# A nanobody against Galdieria Mediator subunit 31

The starting design was a nanobody (VHH) that sat against a helical face of Mediator of RNA polymerase II transcription subunit 31 from Galdieria and ran alongside its N-terminal tail. The structures here are models, and every effect on binding is a prediction drawn from them. Residues are numbered sequentially along each chain, not by an antibody scheme.

Target sequence: MEHSPITEKERFELELELLESFANPMYIHYLAQSGLLDDPAFQRYLHYLQYWQRKPYVYYVEFPHALAFLKLLQVESFRQAMKRQEFALMVYQQQVCSEITCNGK

Starting nanobody: QVQLVESGGGLVQAGGSLRLSCAASGITVSTNIMAWYRQDPGKQRALVARIYFSGSTKYDDSVKGRFTISRDNAKNTVHLQMNSLKPEDTAVYYCNALLLIEALSYWGQGTQVTVSS

Backbone model:
């Protein structure tokens, strides 16, 4: 099977896309149910993605909730809780409520 | 071991349709970035369509509205529905998996698509 290294530009663009997907709690729920959040290699990768919290990478992040959820994803109890649909829906509803009532308005 | 096996290529008249399939093993299509590229002889492979973790998609301008990338998570396959085919779509089409964790991009063997006028 043919393979090649990814470029620095591809890495930047695609890691940003992955990070932004974490702003959706229902996608995190999907990852939890698939077992990916239990994979130690993926957990180390989530830790690596924390570089988006720092300057200048943080300036590219369109959805601030992505960074908040990335931080929560470092916590085992959060990863385990997101396997439950009721918990994920609660997190989703809190996010929607925050955007409507608490977005500085 | 990552393997990507393309199928569904062939000869079709202009205006026709083809559906390409990519059977993946050694990776999960729903947790990796999957794409279709195409290549003319002597040129570099060019992105045709990409599907991201979230299910969002990106298309080359020349195929927007005509081609659709999709995945079937249960069968671990990725598809490219190609409608309104033109002779300029003639190329070898490659399935691609980009594994960010490994920092590697994997390629299938390619399937020939030929569009006759």
């Amino acid at each position: 099977m043919e393979h090649s290294p990814i470029t620095e530009k591809e890495r930047f663009e695609l890691e940003l896309e992955l990070l932004e997907s974490f702003a959706n709690p229902m996608y995190i729920h999907y990852l939890a149910q698939s077992g990916l959040l239990d994979d130690p290699a993926f957990q180390r990768y989530l830790h690596y993605l924390q570089y988006w919290q720092r300057k200048p990478y943080v300036y590219y992040v369109e959805f601030p909730h992505a960074l908040a959820f990335l931080k929560l994803l470092q916590v085992e109890s959060f990863r385990q809780a997101m396997k439950r649909q009721e918990f994920a829906l609660m997190v989703y509803q809190q996010q929607v409520c925050s955007e409507i009532t608490c977005n500085g308005k | 071991q990552v393997q990507l096996v393309e199928s569904g290529g062939g000869l079709v008249q202009a205006g026709g349709s083809l559906r390409l399939s990519c059977a993946a093993s050694g990776i999960t299509v729903s947790t990796n970035i999957m794409a279709w590229y195409r290549q003319d002889p002597g040129k570099q492979r060019a992105l045709v369509a990409r599907i991201y973790f979230s299910g969002s998609t990106k298309y080359d301008d020349s195929v927007k509205g005509r081609f659709t990338i999709s995945r079937d998570n249960a069968k671990n396959t990725v598809h490219l529905q190609m409608n309104s085919l033109k002779p300029e779509d003639t190329a070898v089409y490659y399935c691609n998996a980009l594994l960010l964790i490994e920092a590697l991009s994997y390629w299938g063997q390619g399937t020939q698509v030929t569009v006759s006028s």

The nanobody's Ala103, Ser105 and Trp107 formed backbone hydrogen bonds with Ile6, Ser4 and Glu2 of the target's tail, and its framework Arg45 made a salt bridge with that same glutamate. On the helical face, the target's Leu14 was surrounded by Ile33 of CDR1, Tyr52 of CDR2, and Leu98 and Leu100 of CDR3. Around this center, the nanobody's Phe53 lay against target Leu18 and Tyr27, while its Ser30 and Ser56 hydrogen-bonded to target Tyr30 and Glu17, respectively.

Each design below made one or two swaps in the baseline, meaning the best nanobody up to that point.

## The helical face

Swapping Ile101 to Thr in CDR3 left predicted binding about the same. Threonine rested on the target's Phe42 and Tyr45 as isoleucine had, and the nanobody's Leu100 picked up a contact with target Leu18. A smaller, more polar branched residue seemed adequate for this aromatic patch, but the starting design remained the baseline.

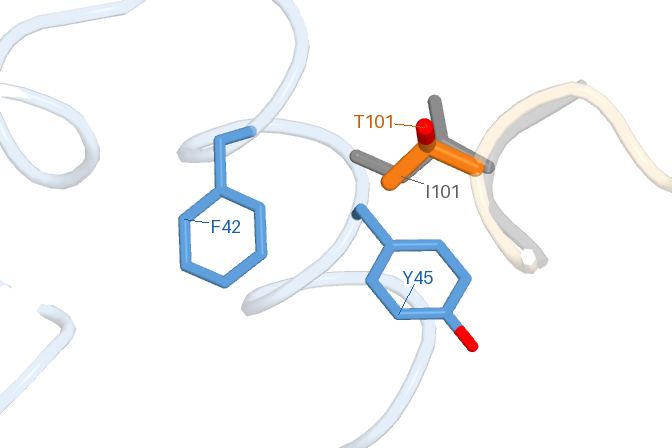
Ile101 to Thr beside target Phe42 and Tyr45, with the old side chain in gray, the new one in orange and target residues in blue. Each close-up shows one of several predicted models, with close polar atoms joined by dashes; the discussion ignores those that don't recur across predictions.

Ile33 to Asn, in CDR1, was predicted to improve binding. Both side chains touched the target's Leu14, so the visible changes lay elsewhere: the nanobody's Ser54 gained a hydrogen bond to target Glu17, its Leu98 reached target Glu10, and its Phe53 left target Tyr27. Asparagine may have let the neighboring loops settle differently against the helix. This design became the baseline.

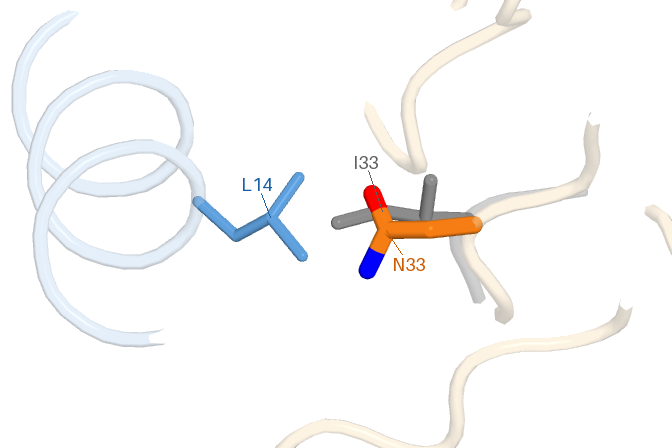
Ile33 to Asn next to the target's Leu14.

## The N-terminal tail and CDR2

The next design combined Ala103 to Asn with Leu104 to Val, and it outperformed the baseline in silico. Ala103 had packed on the target's Ile6 and bonded to its backbone, whereas the asparagine hydrogen-bonded to target Arg11, a natural partner for an amide oxygen. Leu104 had only grazed the tail, but valine settled against target His3. The nanobody also gained hydrogen bonds from the Leu100 backbone to target Arg11 and from Trp107 to target Ser4. This comparison could not divide the credit between the swaps, and both were carried forward.

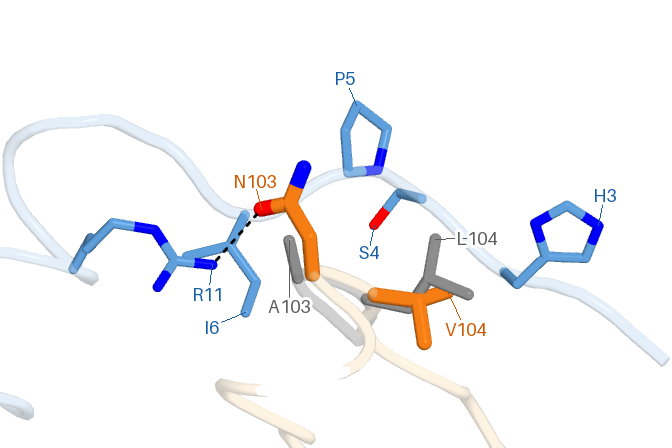
Ala103 to Asn and Leu104 to Val, with target His3, Ser4, Pro5, Ile6 and Arg11.

For Tyr52 to Asp together with Phe53 to Tyr, the predicted effect was negative. Tyr52 had hydrogen-bonded to the target's Glu13 and lain across Leu14 and Glu17, but aspartate held no steady contact, and the nanobody's Ser54 lost its bond to target Glu17. Position 53 left target Leu18, Leu31 and Leu36 for a different surface around Ser77, Phe78, Ala81, Arg84 and Phe87, which indicated a changed pose. Repulsion between the new carboxylate and the target's glutamates is a plausible cause, although the tyrosine may have contributed. The baseline was retained.

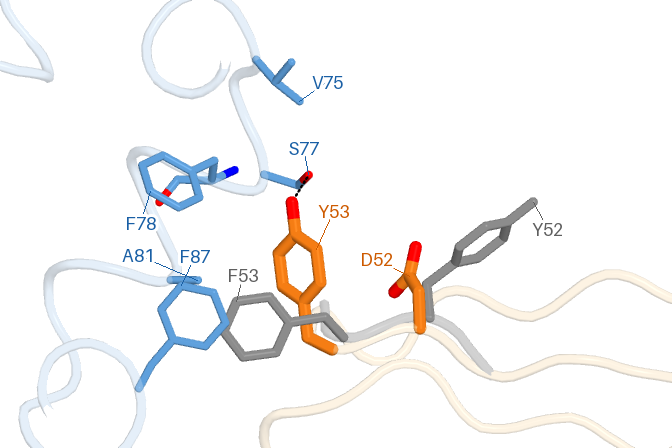
Tyr52 to Asp and Phe53 to Tyr, with the old binder laid onto the new pose near target Val75, Ser77, Phe78, Ala81 and Phe87.

Val104 to Leu with Ser105 to Ala was computed to be roughly neutral. Leucine again made only glancing contact with the tail, while alanine preserved the backbone hydrogen bond to target Ser4, which needs no serine hydroxyl. The nanobody's Trp107 lost its bond to target Ser4, but its Asn103 gained one to the backbone of target Ile6, and both Leu100 and Asn103 packed against target Arg11. Neither swap was kept.

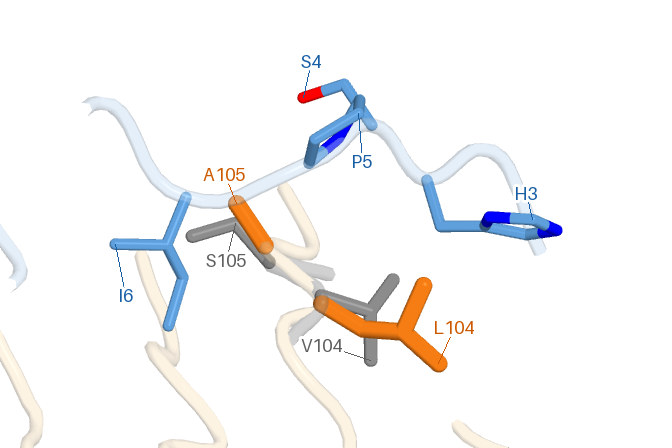
Val104 to Leu and Ser105 to Ala along target His3, Ser4, Pro5 and Ile6.

Changing Asn103 to Ala on its own made little difference in silico. The hydrogen bonds from nanobody positions 100 and 103 to the target's Arg11 disappeared, and the earlier packing and backbone bond with target Ile6 returned. Position 103 apparently had two comparable ways to engage the target, so the Arg11 bonds alone were unlikely to explain the earlier gain. The baseline kept its asparagine.

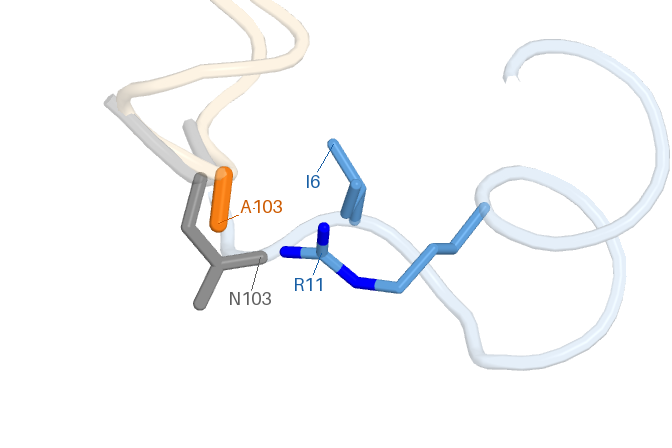
Asn103 to Ala, with the target's Ile6 and Arg11.

With Leu98 to Ile and Tyr106 to Phe, the modelled interface was about as good as before. Isoleucine still covered the target's Ile6 and Leu14, though it no longer reached Glu10. Phenylalanine lay on target Met1 and His3 just as tyrosine had, suggesting that the ring mattered more than the hydroxyl. The nanobody's Phe53 also gained a contact with target Phe42. The baseline did not change.

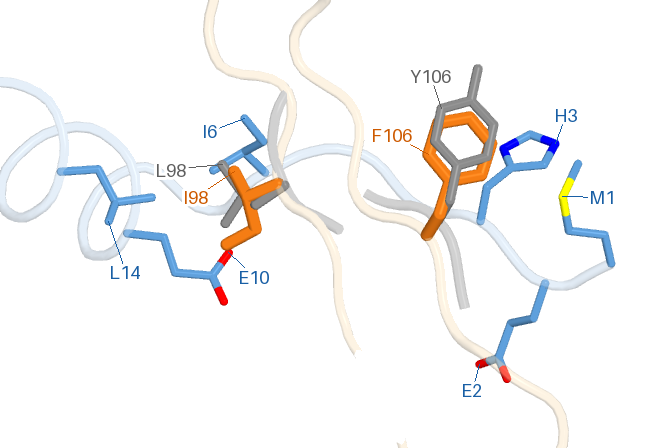
Leu98 to Ile and Tyr106 to Phe, with target Met1, Glu2, His3, Ile6, Glu10 and Leu14.

## Around the target's Leu14, Glu17 and Leu18

Phe53 to Tyr paired with Leu99 to Gly was predicted to impair binding severely. Phenylalanine had touched the target's Leu18, Leu31 and Leu36, and tyrosine retained only Leu18. Position 99 scarcely met target Ile6 before or after, and the nanobody's Trp107 lost its bond to target Ser4. A hydroxyl may fit poorly among the leucines, and glycine may have loosened CDR3, but the two effects could not be separated. Both swaps were dropped.

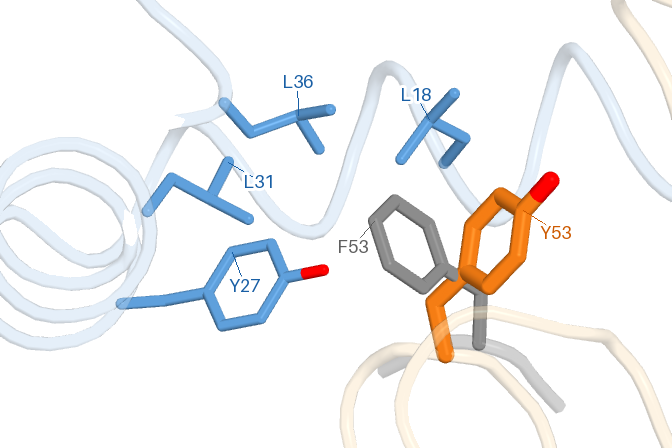
Phe53 to Tyr among target Leu18, Tyr27, Leu31 and Leu36.

When Phe53 to Tyr came with Asn103 to Pro, the design underperformed by a wide margin in silico. Tyrosine again kept only Leu18 of the target's three leucines. Proline packed against target Ile6 and Arg11, but it has neither a backbone NH nor a polar side chain with which to bond to them. The nanobody's Leu100 lost its bond to target Arg11 and its Val104 left target His3, although its Ser30 gained a bond to target Tyr30. Either swap could have been responsible, and neither was adopted.

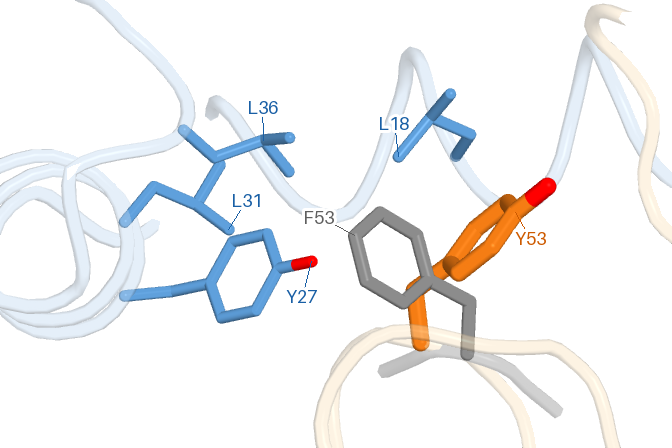
Phe53 to Tyr, with the target's Leu18, Tyr27, Leu31 and Leu36.

Ser56 to Gln plus Leu99 to Asp was computed to be unfavorable. The short serine had hydrogen-bonded to the target's Glu17, which the longer glutamine only brushed. Aspartate, like the leucine before it, hardly touched target Ile6. The lost bond offers one explanation, and a new charge disturbing CDR3 offers another. The baseline stood.

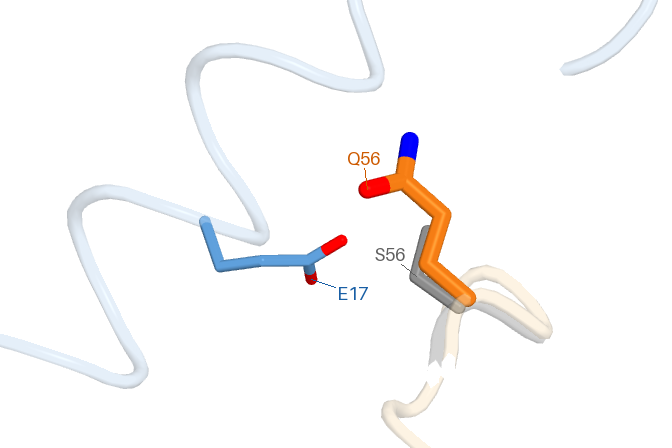
Ser56 to Gln beside the target's Glu17.

The modelled interface deteriorated sharply with the single swap Asn33 to Met. Methionine contacted the target's Leu14 just as asparagine had, so the contacts did not explain the loss. Since asparagine had also surpassed isoleucine, this site may prefer a compact polar residue to a larger hydrophobic one, despite facing a leucine. Asn33 stayed.

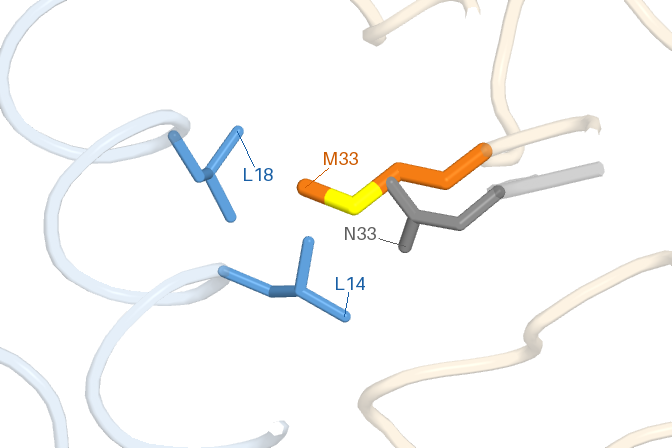
Asn33 to Met near target Leu14 and Leu18.

## The target's Arg11 and the tail

Arg50 to Lys in CDR2, combined with Asn103 to His, had a strongly negative predicted effect. In the baseline, Arg50 lay against the target's Leu14 and Asn103 bonded to target Arg11. The variant could not be placed reliably on the target, so its contacts were unknown. Lysine keeps the charge but lacks arginine's flat guanidinium group, and histidine is bulkier than asparagine; either might have upset the fit. The pair was discarded.

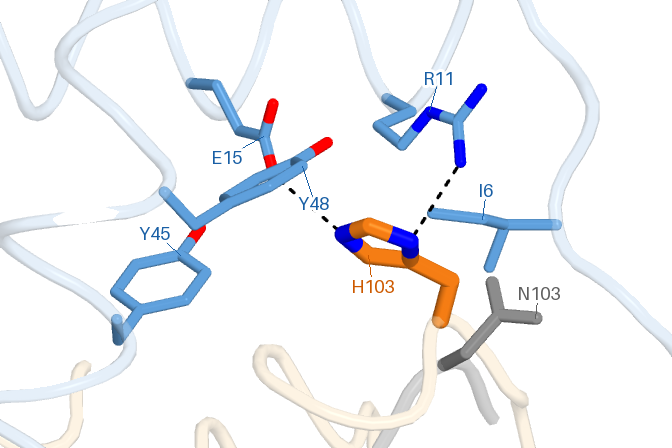
Asn103 to His, with target Ile6, Arg11, Glu15, Tyr45 and Tyr48.

Ser105 to Leu with Tyr106 to Arg was computed to be highly unfavorable. The original residues had supplied a backbone bond to the target's Ser4 and a ring against its Met1 and His3, and the variant had no dependable pose. Alanine and phenylalanine had been tolerated at these respective positions, so added bulk at 105 or the missing ring at 106 may have disrupted the pairing with the tail. The baseline was unchanged.

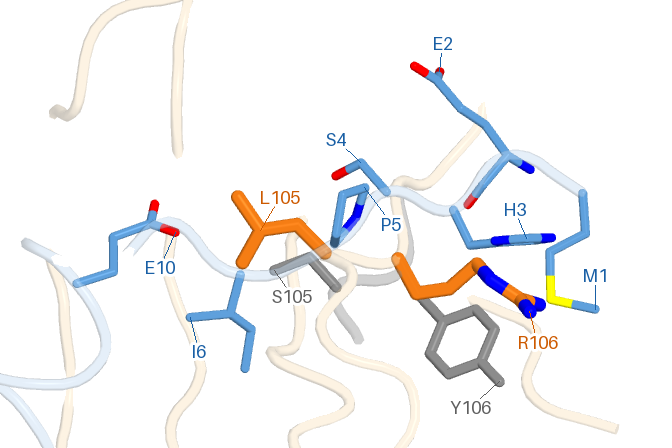
Ser105 to Leu and Tyr106 to Arg, with the variant laid onto the earlier pose along target Met1 through Ile6 and Glu10.

A design carrying Asn33 to Asp and Asn103 to Pro fell far below the baseline in silico. The asparagines had contacted target Leu14 and Arg11, respectively, but the variant's placement was too uncertain to interpret. Aspartate would bring a negative charge toward a glutamate-rich helix, and proline would constrain the CDR3 backbone. Neither swap was tested alone, and neither was kept.

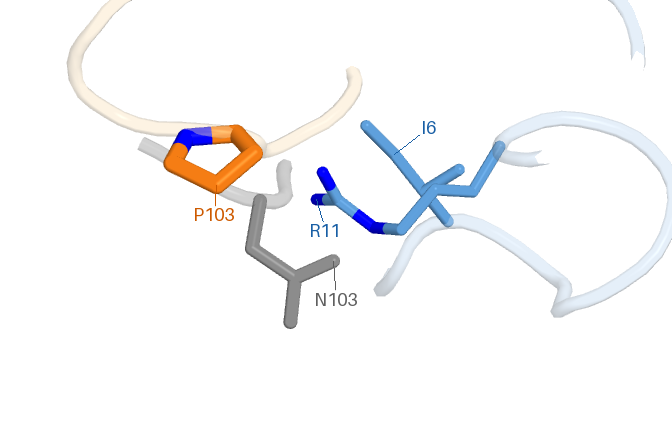
Asn103 to Pro, with the variant laid onto the earlier pose near target Ile6 and Arg11.

## The acidic helix and its hydrophobic neighbors

Tyr52 to Arg was computed to be favorable. Arginine kept the packing on the target's Leu14 and Glu17 while giving up tyrosine's hydrogen bond to Glu13. Elsewhere, the nanobody's Phe53 reached target Phe42 and its Trp107 met target His3. No salt bridge appeared for the arginine, but a long, positive side chain plausibly complemented this acidic helix, consistent with the poorer showing of the design containing Asp52. The swap entered the baseline.

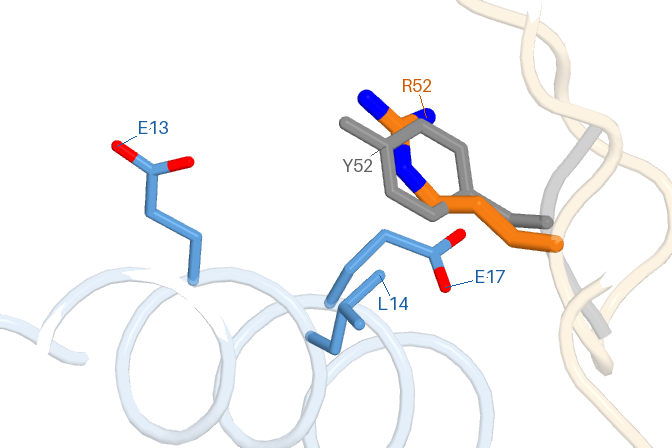
Tyr52 to Arg against target Glu13, Leu14 and Glu17.

Predicted binding hardly moved with Ile101 to Val. In this baseline isoleucine touched the target's Tyr45, and valine touched both Tyr45 and Ala41, while the nanobody's Phe53 lost contact with target Leu31. As with threonine, a smaller branched residue seemed to serve equally well. Isoleucine was retained.

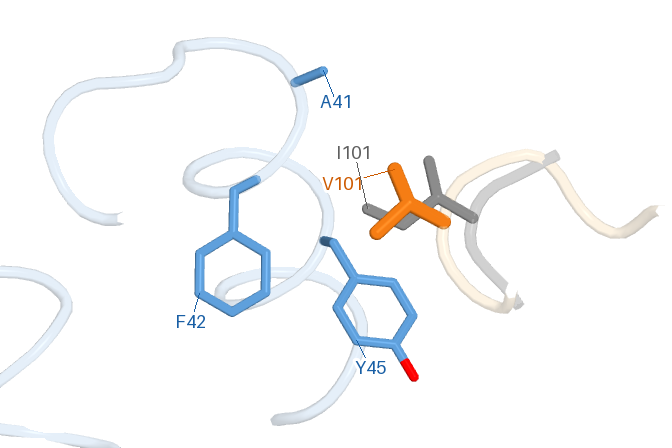
Ile101 to Val beside target Ala41, Phe42 and Tyr45.

The modelled interface improved when Phe53 to Asn was combined with Lys58 to Asn. Phenylalanine had packed against the target's Leu18, Leu31, Leu36 and Phe42, whereas Asn53 only skimmed Leu18 and Tyr27. Lys58 had formed a salt bridge with target Glu13, and Asn58 had no lasting contact. Against these losses, the nanobody's Ser30 gained backbone and side-chain hydrogen bonds to target Tyr30. Removing the ring may have let CDR1 seat better, but the contacts explained the gain only in part, and neither swap was isolated. Both joined the baseline.

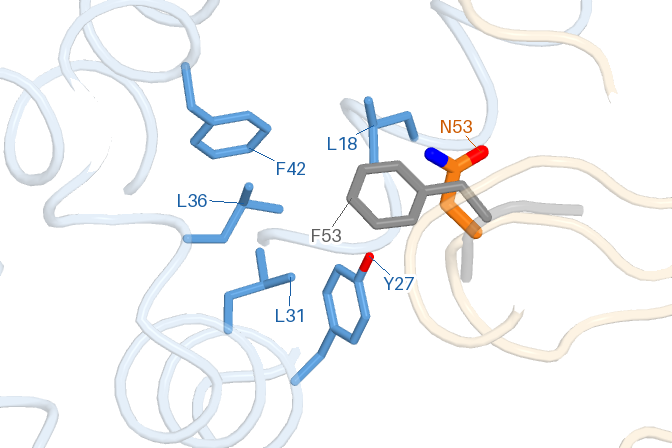
Phe53 to Asn, with target Leu18, Tyr27, Leu31, Leu36 and Phe42.

Arg50 to Leu together with Asn53 to Trp was predicted to impair binding greatly. Arg50 had rested on the target's Leu14 and Asn53 had lightly touched its Leu18 and Tyr27, but no trustworthy pose emerged for the variant. Tryptophan may have been too large for the site, or arginine may have been needed at 50, where its earlier replacement also accompanied a large loss. Neither swap was carried forward.

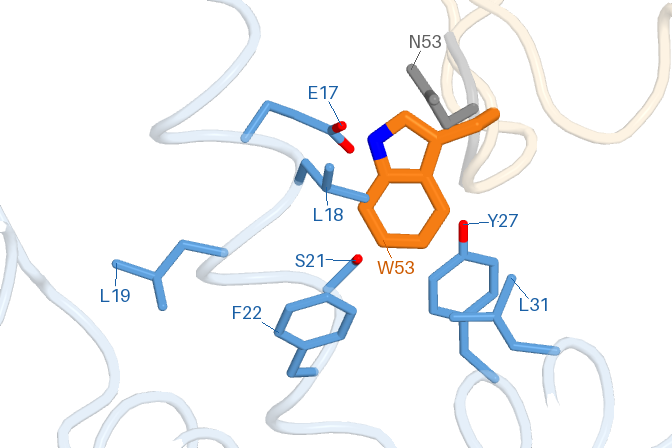
Asn53 to Trp, with the variant laid onto the earlier pose among target Glu17, Leu18, Leu19, Ser21, Phe22, Tyr27 and Leu31.

## The whole complex

The best design overall carried Ile33 to Asn, Tyr52 to Arg, Phe53 to Asn, Lys58 to Asn, Ala103 to Asn and Leu104 to Val. It far outperformed the starting nanobody in silico, and its interface was modelled with confidence.

Final nanobody: QVQLVESGGGLVQAGGSLRLSCAASGITVSTNNMAWYRQDPGKQRALVARIRNSGSTNYDDSVKGRFTISRDNAKNTVHLQMNSLKPEDTAVYYCNALLLIENVSYWGQGTQVTVSS

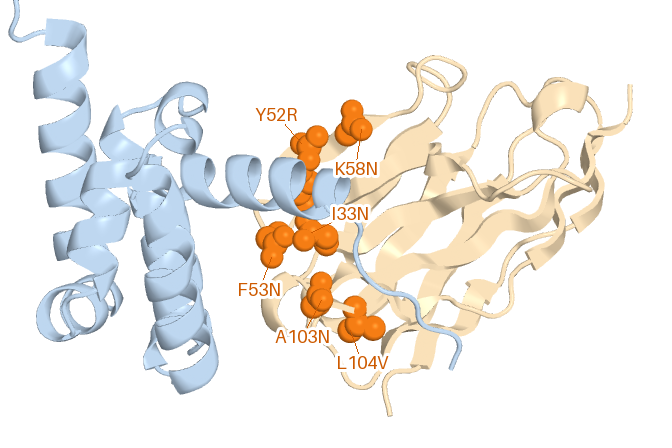
The final complex, with the target in pale blue, the nanobody in pale orange and the side chains that differ from the start as orange spheres.

## What the target wants from a binder

The predictions favored a binder that covered the target's Leu14 while matching the acidic helix around it. Leu98 and Leu100 supplied aliphatic packing, a compact neutral amide was preferred at 33, and arginines at 50 and 52 combined packing with positive charge. Short serines at 54 and 56 bonded to target Glu17, and Ser30 engaged target Tyr30. Small or medium branched residues all suited position 101, beside target Tyr45.

Along the target's tail, the predictions favored keeping the backbone bonds from nanobody positions 105 and 107 and the salt bridge from Arg45. The better designs had asparagine or alanine at 103, valine or leucine at 104, a small residue at 105 and an aromatic ring at 106.

The clearest swap to avoid was methionine at 33. Other warnings came only from paired swaps and were less certain: aspartate at 33 or 52, tyrosine or tryptophan at 53, glutamine at 56, proline or histidine at 103, leucine at 105, arginine at 106, and replacement of Arg50 or Leu99. More contact was not always better in these models, since the best design had given up both the hydrophobic packing of Phe53 and the salt bridge of Lys58.